A nanobody against an insect protein

An arginine stood on one of the target's helices, offering a positive charge at its tip and a greasy stem beneath. Beside it lay a leucine, with a glutamate nearby. The target was listed as a serine/threonine protein kinase from Neoptera, possibly just one domain of it.

Here was the target: MKIFIVALALIALAAAKPQDDKYTTKYDSVDIDEILKSERLFKNYYACLMDTGACTPDVNELKRVLPEALENNCAKCSEKQQNDSTKTIKFLTENKPEEWKALKAKYDPDNKYVEKYVADADKEGIKL

And here was our starting binder, a nanobody: QVQLQESGGGLVQPGGSLRLSCAASGLTSKYYSIGWFRQAPGKEREFVAMIFLVGDFTDYADSVKGRFTISRDNGKNTVYLQMDSLKPEDTAVYYCAASYGFFDSDTATDEIDSWGQGTQVTVSS

Computed backbone of the complex, before any changes:
Amino acid sequence: MKIFIVALALIALAAAKPQDDKYTTKYDSVDIDEILKSERLFKNYYACLMDTGACTPDVNELKRVLPEALENNCAKCSEKQQNDSTKTIKFLTENKPEEWKALKAKYDPDNKYVEKYVADADKEGIKL
Amino acid sequence: QVQLQESGGGLVQPGGSLRLSCAASGLTSKYYSIGWFRQAPGKEREFVAMIFLVGDFTDYADSVKGRFTISRDNGKNTVYLQMDSLKPEDTAVYYCAASYGFFDSDTATDEIDSWGQGTQVTVSS
Repeated sequence: MKIFIVALALIALAAAKPQDDKYTTKYDSVDIDEILKSERLFKNYYACLMDTGACTPDVNELKRVLPEALENNCAKCSEKQQNDSTKTIKFLTENKPEEWKALKAKYDPDNKYVEKYVADADKEGIKL
Repeated sequence: QVQLQESGGGLVQPGGSLRLSCAASGLTSKYYSIGWFRQAPGKEREFVAMIFLVGDFTDYADSVKGRFTISRDNGKNTVYLQMDSLKPEDTAVYYCAASYGFFDSDTATDEIDSWGQGTQVTVSS
């Protein structure tokens, strides 16, 4: 009886491998508020996303996972990553409309994800 | 207020080496870069190298890649530019620069937050 409980706990730990269930949290210490409020740091990150400027390791990881995260509604994102994504999209739509338009054209050229998520965005007060 | 103090300039023969230092004080955020621009006689000030203090991300002008190395002292706010295989075309006044975010060869000089006084590097036989 007791041996099975220990074995199940060990199996559950092995089965919960983070790279299959969640994206890395290595960069979750990033302060999104500081990035969004700084014109130069925002421009640095934006240029990387548009392939027109240098990339830090955290933005390279974002670029690597972004297509899958768009497809699955950030299902593998940490809670911080989900919150930062919502905050970032709200900031872009409210404060950086031309940059938002360019990012949509690059990462959602067919409006597939805008159409998929518009109802959820409306609940957050975000006009995609 | 960010303040920058350079040292290490001088006269050196072609093929020689120099190490510039930049001591920074007054940094108010971890999201600063420190780096180097240079200005040759009759030319615009141009980007040389940069280190972004978060994660030690570095960038170099194409003209110095493989010859120059930027680094920083872990225990101090001092950035170094090791310049090897120096050429006469490296002759310039070298300015330490600091800015919020990171900068590169496309960054206009008026976008840089703080400058040092400059140090002369002369590569001549």

I numbered each chain sequentially, without antibody numbering. Every structure and outcome came from a model's prediction, and nothing was measured at the bench. That arginine was the target's Arg40, and its neighbours were Leu41 and Glu34. Each substitution was in the binder, and each mutant was built on and compared with the baseline, the best design so far.

We began with histidine in place of Tyr31, in CDR1. The tyrosine hydrogen-bonded to the backbone of the target's Asp31 and lay against Glu34 and Leu41. Set against the target, this mutant showed a predicted loss in affinity. Its position was too uncertain to read contacts from, though the shorter ring may have fallen short of that backbone.

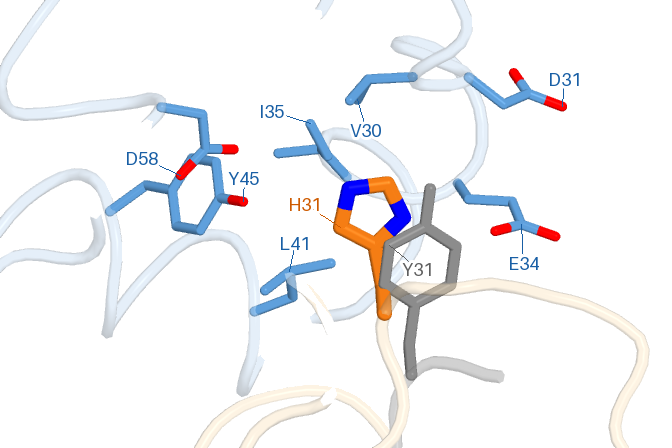
Histidine (orange) in place of Tyr31 (gray), with target residues including Asp31, Glu34 and Leu41 in blue. Only one of the repeated predictions is pictured each time, with dashes for its possible hydrogen bonds; the description keeps to bonds found in a majority of the models.

Next came leucine in place of Ser99 and methionine in place of Phe102, both in CDR3. The serine hydrogen-bonded to the target's Arg40, while the phenylalanine touched Asn44, Ala54 and Thr56 and bonded to Asn44 through its backbone. The model suggested that the pair left affinity higher than before. Leucine rested on Arg40, perhaps suiting its greasy stem, and methionine kept all but Ala54. The binder's Lys30 also gained a hydrogen bond to the backbone of the target's Ser29. Neither substitution could be credited alone, and both entered the baseline.

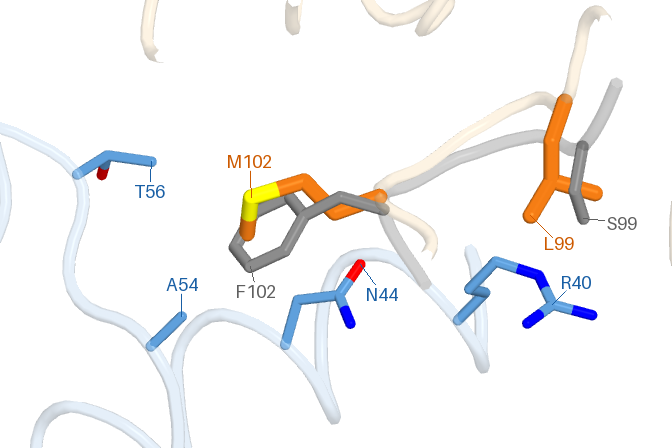
Leucine at 99 and methionine at 102, with the target's Arg40, Asn44, Ala54 and Thr56.

Then we had histidine in place of Tyr100, which hydrogen-bonded to the target's Glu34, touched Glu34, Ser38 and Leu41, and held Arg40 through its backbone. This binder was predicted to engage the target more tightly than the baseline did. Histidine kept everything except Ser38, so a compact polar ring apparently sufficed, although the contacts did not explain the gain. It was carried forward.

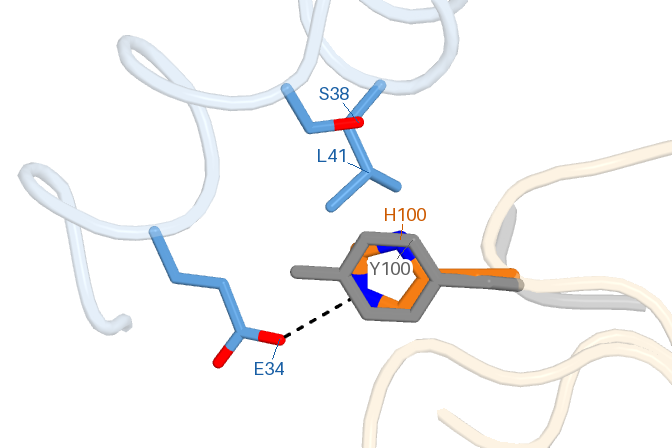
Histidine in place of Tyr100, with the target's Glu34, Ser38 and Leu41.

In CDR2 we tried tyrosine in place of Val54, which only grazed the target's Tyr45, Thr56 and Asp58. The predicted binding was essentially unchanged. The ring settled against Asp58, apparently adding little, and valine stayed.

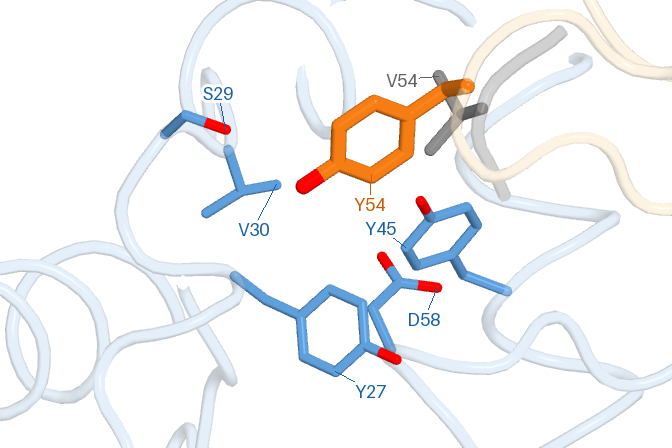
Tyrosine in place of Val54, near the target's Tyr45 and Asp58.

The next mutant had phenylalanine in place of Tyr31, which by now leaned on the target's Asp31, Glu34, Ile35 and Leu41 while keeping its backbone hydrogen bond. The model's answer was impaired binding. Phenylalanine preserved that packing and added Val30, but had no hydroxyl to bond with the Asp31 backbone. That missing bond was the likely cost.

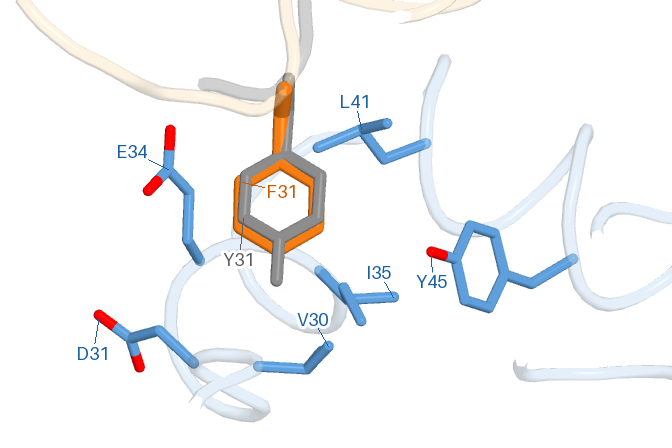
Phenylalanine in place of Tyr31, with the target's Val30, Asp31, Glu34, Ile35 and Leu41.

What about lysine in place of Tyr31, with its hydrogen bond and broad packing? This mutant showed a large loss in computed affinity. The model could not place it reliably. A flexible, charged chain was presumably a poor stand-in for a flat ring, even with acidic residues close by.

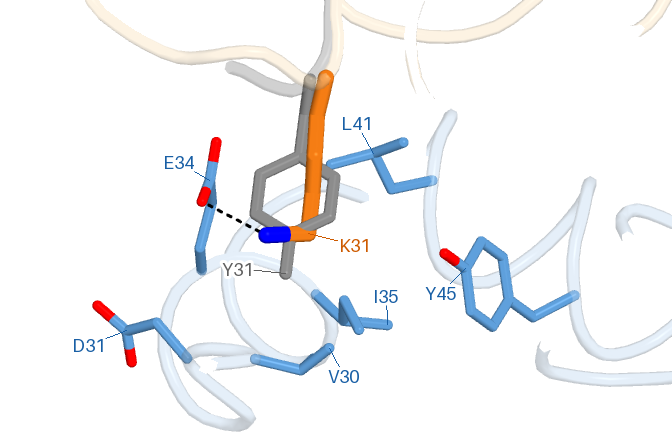
Lysine in place of Tyr31, near the target's Asp31, Glu34 and Leu41.

We then tried methionine in place of Leu99, which rested on the target's Arg40. The model suggested that affinity ended up lower than before. Methionine touched the same arginine, so the contacts offered no explanation, though the stiffer, branched leucine may have fitted better. Leucine stayed.

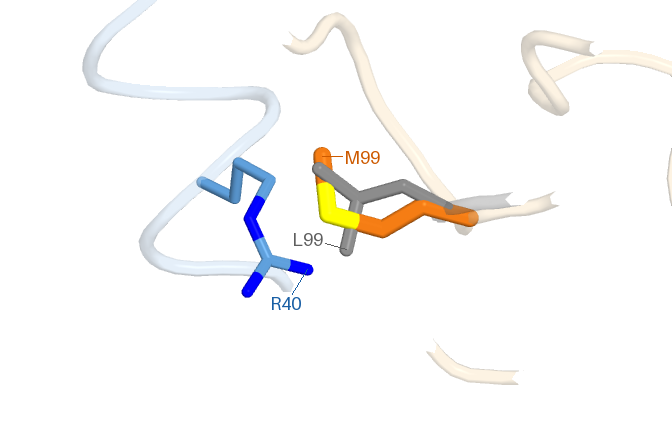
Methionine in place of Leu99, beside the target's Arg40.

Back in CDR2 came leucine in place of Phe57, whose ring lay on the target's Ala54 and Thr56. This binder was expected to hold the target more tightly than the baseline did. Leucine touched only Ala54, while the binder's Val54 took up contact with Thr56 and Met102 let go of it. Perhaps the smaller side chain let the loops settle differently. Leucine joined the baseline.

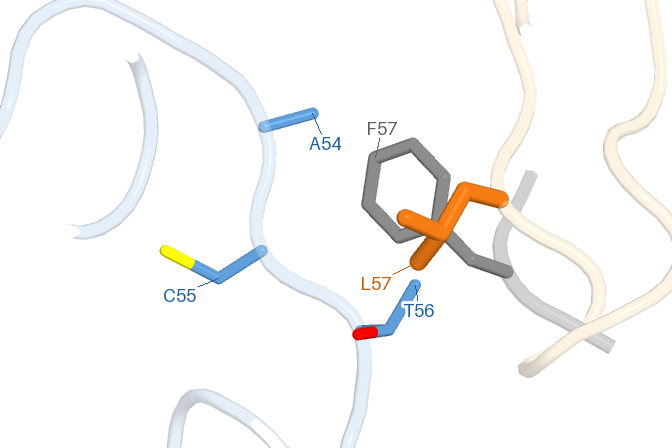
Leucine in place of Phe57, with the target's Ala54, Cys55 and Thr56.

Next was glycine in place of Tyr31, removing the side chain that reached the target's Asp31, Glu34, Ile35 and Leu41. The prediction for binding was a large loss. Glycine made only a backbone hydrogen bond to Glu34, and the binder's Lys30, Val54 and Leu57 lost contacts too. The tyrosine seemed to steady the interface well beyond its own patch.

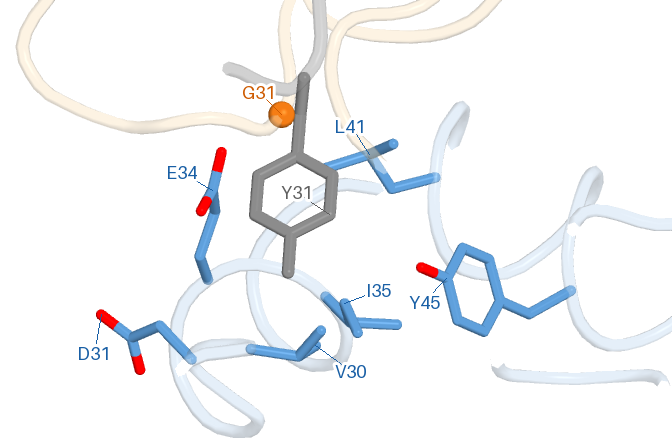
Glycine in place of Tyr31, near the target's Asp31, Glu34, Ile35 and Leu41.

Another mutant combined valine in place of Leu57 with leucine in place of Gly101. The old leucine touched the target's Ala54, and the glycine just brushed Arg40, Leu41 and Asn44. The model returned severely impaired binding, with no trustworthy arrangement of the complex. Bulk at 101 may have crowded the helix, or valine may have been too short, and the pairing left that open.

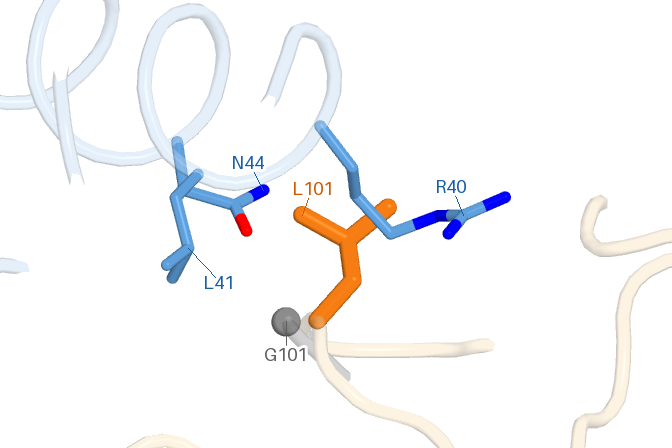
Leucine in place of Gly101, with the mutant laid onto the earlier design's pose beside the target's Arg40, Leu41 and Asn44.

Then came valine in place of Gly55, which scarcely met the target's Pro57. This mutant showed a predicted drop in affinity. Valine pressed on Thr56 and Pro57, and the binder's Met102 regained Thr56, but Val54 and Leu57 lost their packing and Lys30 lost a hydrogen bond. The added bulk probably displaced its neighbours.

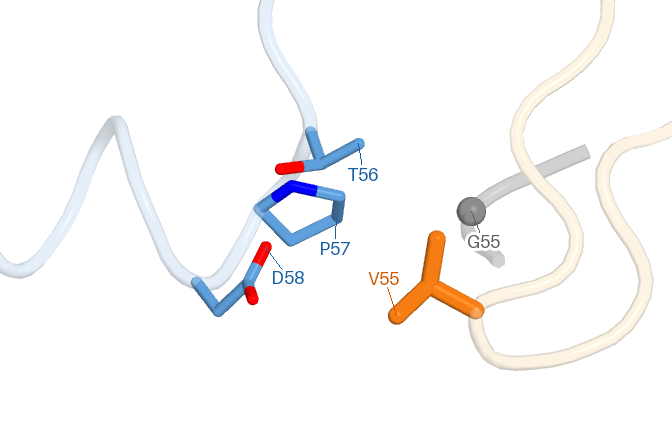
Valine in place of Gly55, with the target's Thr56, Pro57 and Asp58.

We also tried alanine in place of Gly101 with tyrosine in place of Met102. The glycine skimmed the target's Arg40, Leu41 and Asn44, and the methionine held Asn44 by packing and a backbone hydrogen bond. The model suggested that affinity fell far below the baseline, and it found no dependable pose. Both mutants that replaced Gly101 had fared badly, hinting at a lack of room, but each carried a second substitution.

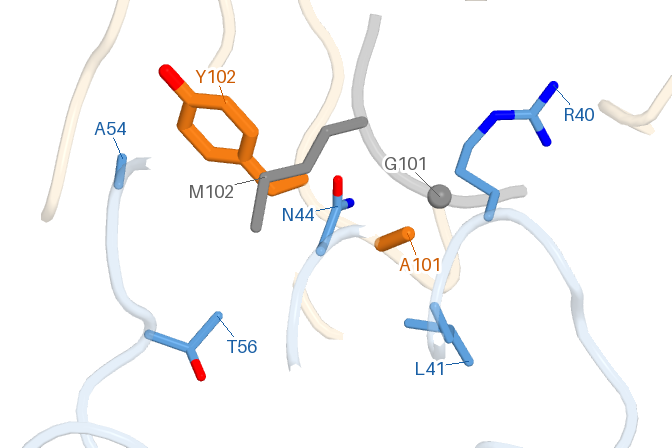
Alanine at 101 and tyrosine at 102, with the target's Arg40, Leu41, Asn44, Ala54 and Thr56.

The next pair was asparagine in place of Tyr31 and lysine in place of Ala108. The tyrosine spanned the target's Asp31, Glu34, Ile35 and Leu41, while the alanine made no lasting contact. This binder was predicted to engage the target less tightly than the baseline did. Asparagine hydrogen-bonded to Glu34 and touched Leu41 but missed Asp31 and Ile35, and the binder's Lys30 and Leu57 lost their contacts. Lysine at 108 stayed clear of the target, making asparagine the likelier cause, though it was not isolated.

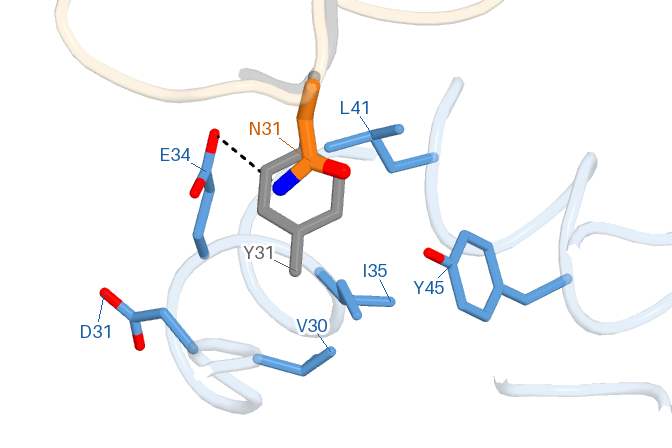
Asparagine in place of Tyr31, near the target's Asp31, Glu34, Ile35 and Leu41.

Then we had threonine in place of Tyr31, exchanging the ring and its bond to the target's Asp31 for a short side chain with a hydroxyl. The computed verdict on binding was a large loss. No reliable pose emerged, but a hydroxyl seemed of little use without the ring to give it reach.

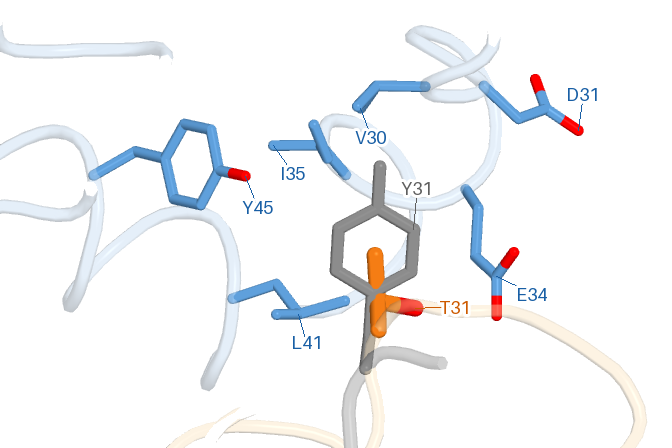
Threonine in place of Tyr31, near the target's Asp31, Glu34 and Leu41.

In CDR3 we tried aspartate in place of Glu111, which formed a salt bridge with the target's Arg40. The model reported more or less unaltered binding. Aspartate kept the bridge, suggesting that either length of acid would serve. Glutamate stayed.

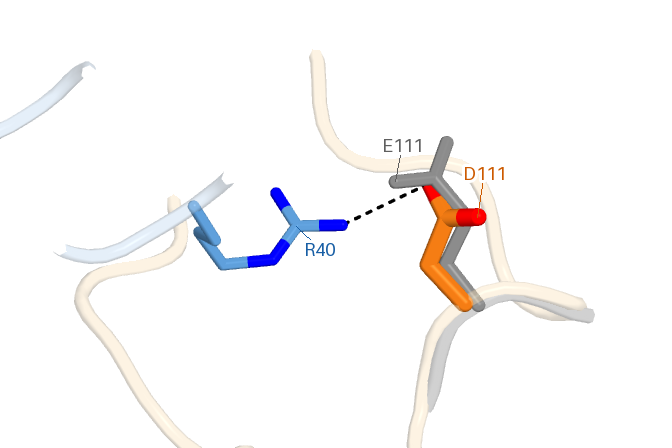
Aspartate in place of Glu111, beside the target's Arg40.

Then came arginine in place of Tyr31, again giving up the ring that packed on the target and bonded to its Asp31 backbone. This mutant showed a loss in predicted affinity. Arginine lay along Val30, Glu34 and Leu41 without that bond or a salt bridge, and the binder's Lys30 and Leu57 lost their contacts. Length and charge apparently could not replace the tyrosine's fit.

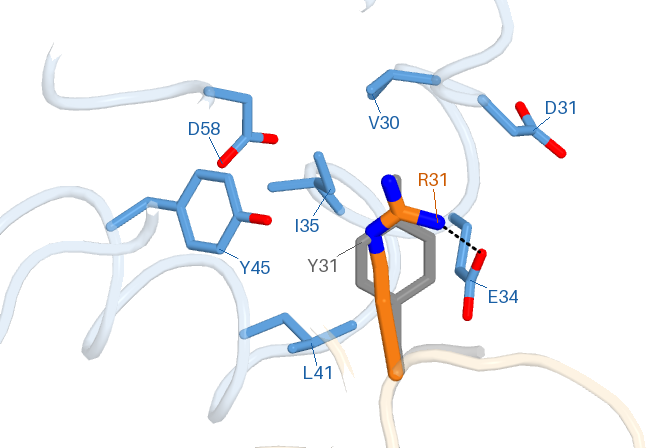
Arginine in place of Tyr31, with the target's Val30, Asp31, Glu34 and Leu41.

The best design overall therefore carried Leu57, Leu99, His100 and Met102. It was predicted to bind far better than the starting nanobody, with a confidently modelled interface.

Its sequence was: QVQLQESGGGLVQPGGSLRLSCAASGLTSKYYSIGWFRQAPGKEREFVAMIFLVGDLTDYADSVKGRFTISRDNGKNTVYLQMDSLKPEDTAVYYCAALHGMFDSDTATDEIDSWGQGTQVTVSS

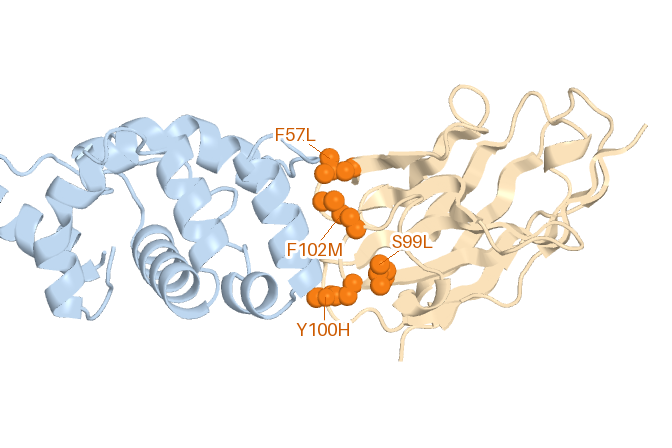
The whole final complex, with the target pale blue, the binder pale orange and the side chains that differ from the start as orange spheres.

So what did this target want? Above all, the predictions favored tyrosine at binder position 31, with its ring against the target's Glu34, Ile35 and Leu41 and its hydroxyl on the Asp31 backbone. Around the target's Arg40 they favored leucine at 99 and accepted either acid at 111. Histidine at 100 served Glu34 and Leu41, and methionine at 102, introduced only alongside Leu99, held Asn44. Leucine at 57 suited the target's Ala54. The binder's Ser29, Lys30 and Phe52 also made contacts but were never varied.

The predictions argued against every replacement tried for Tyr31, against methionine at 99 and valine at 55, and more tentatively against any side chain at 101. Extra bulk at 54 brought no predicted benefit.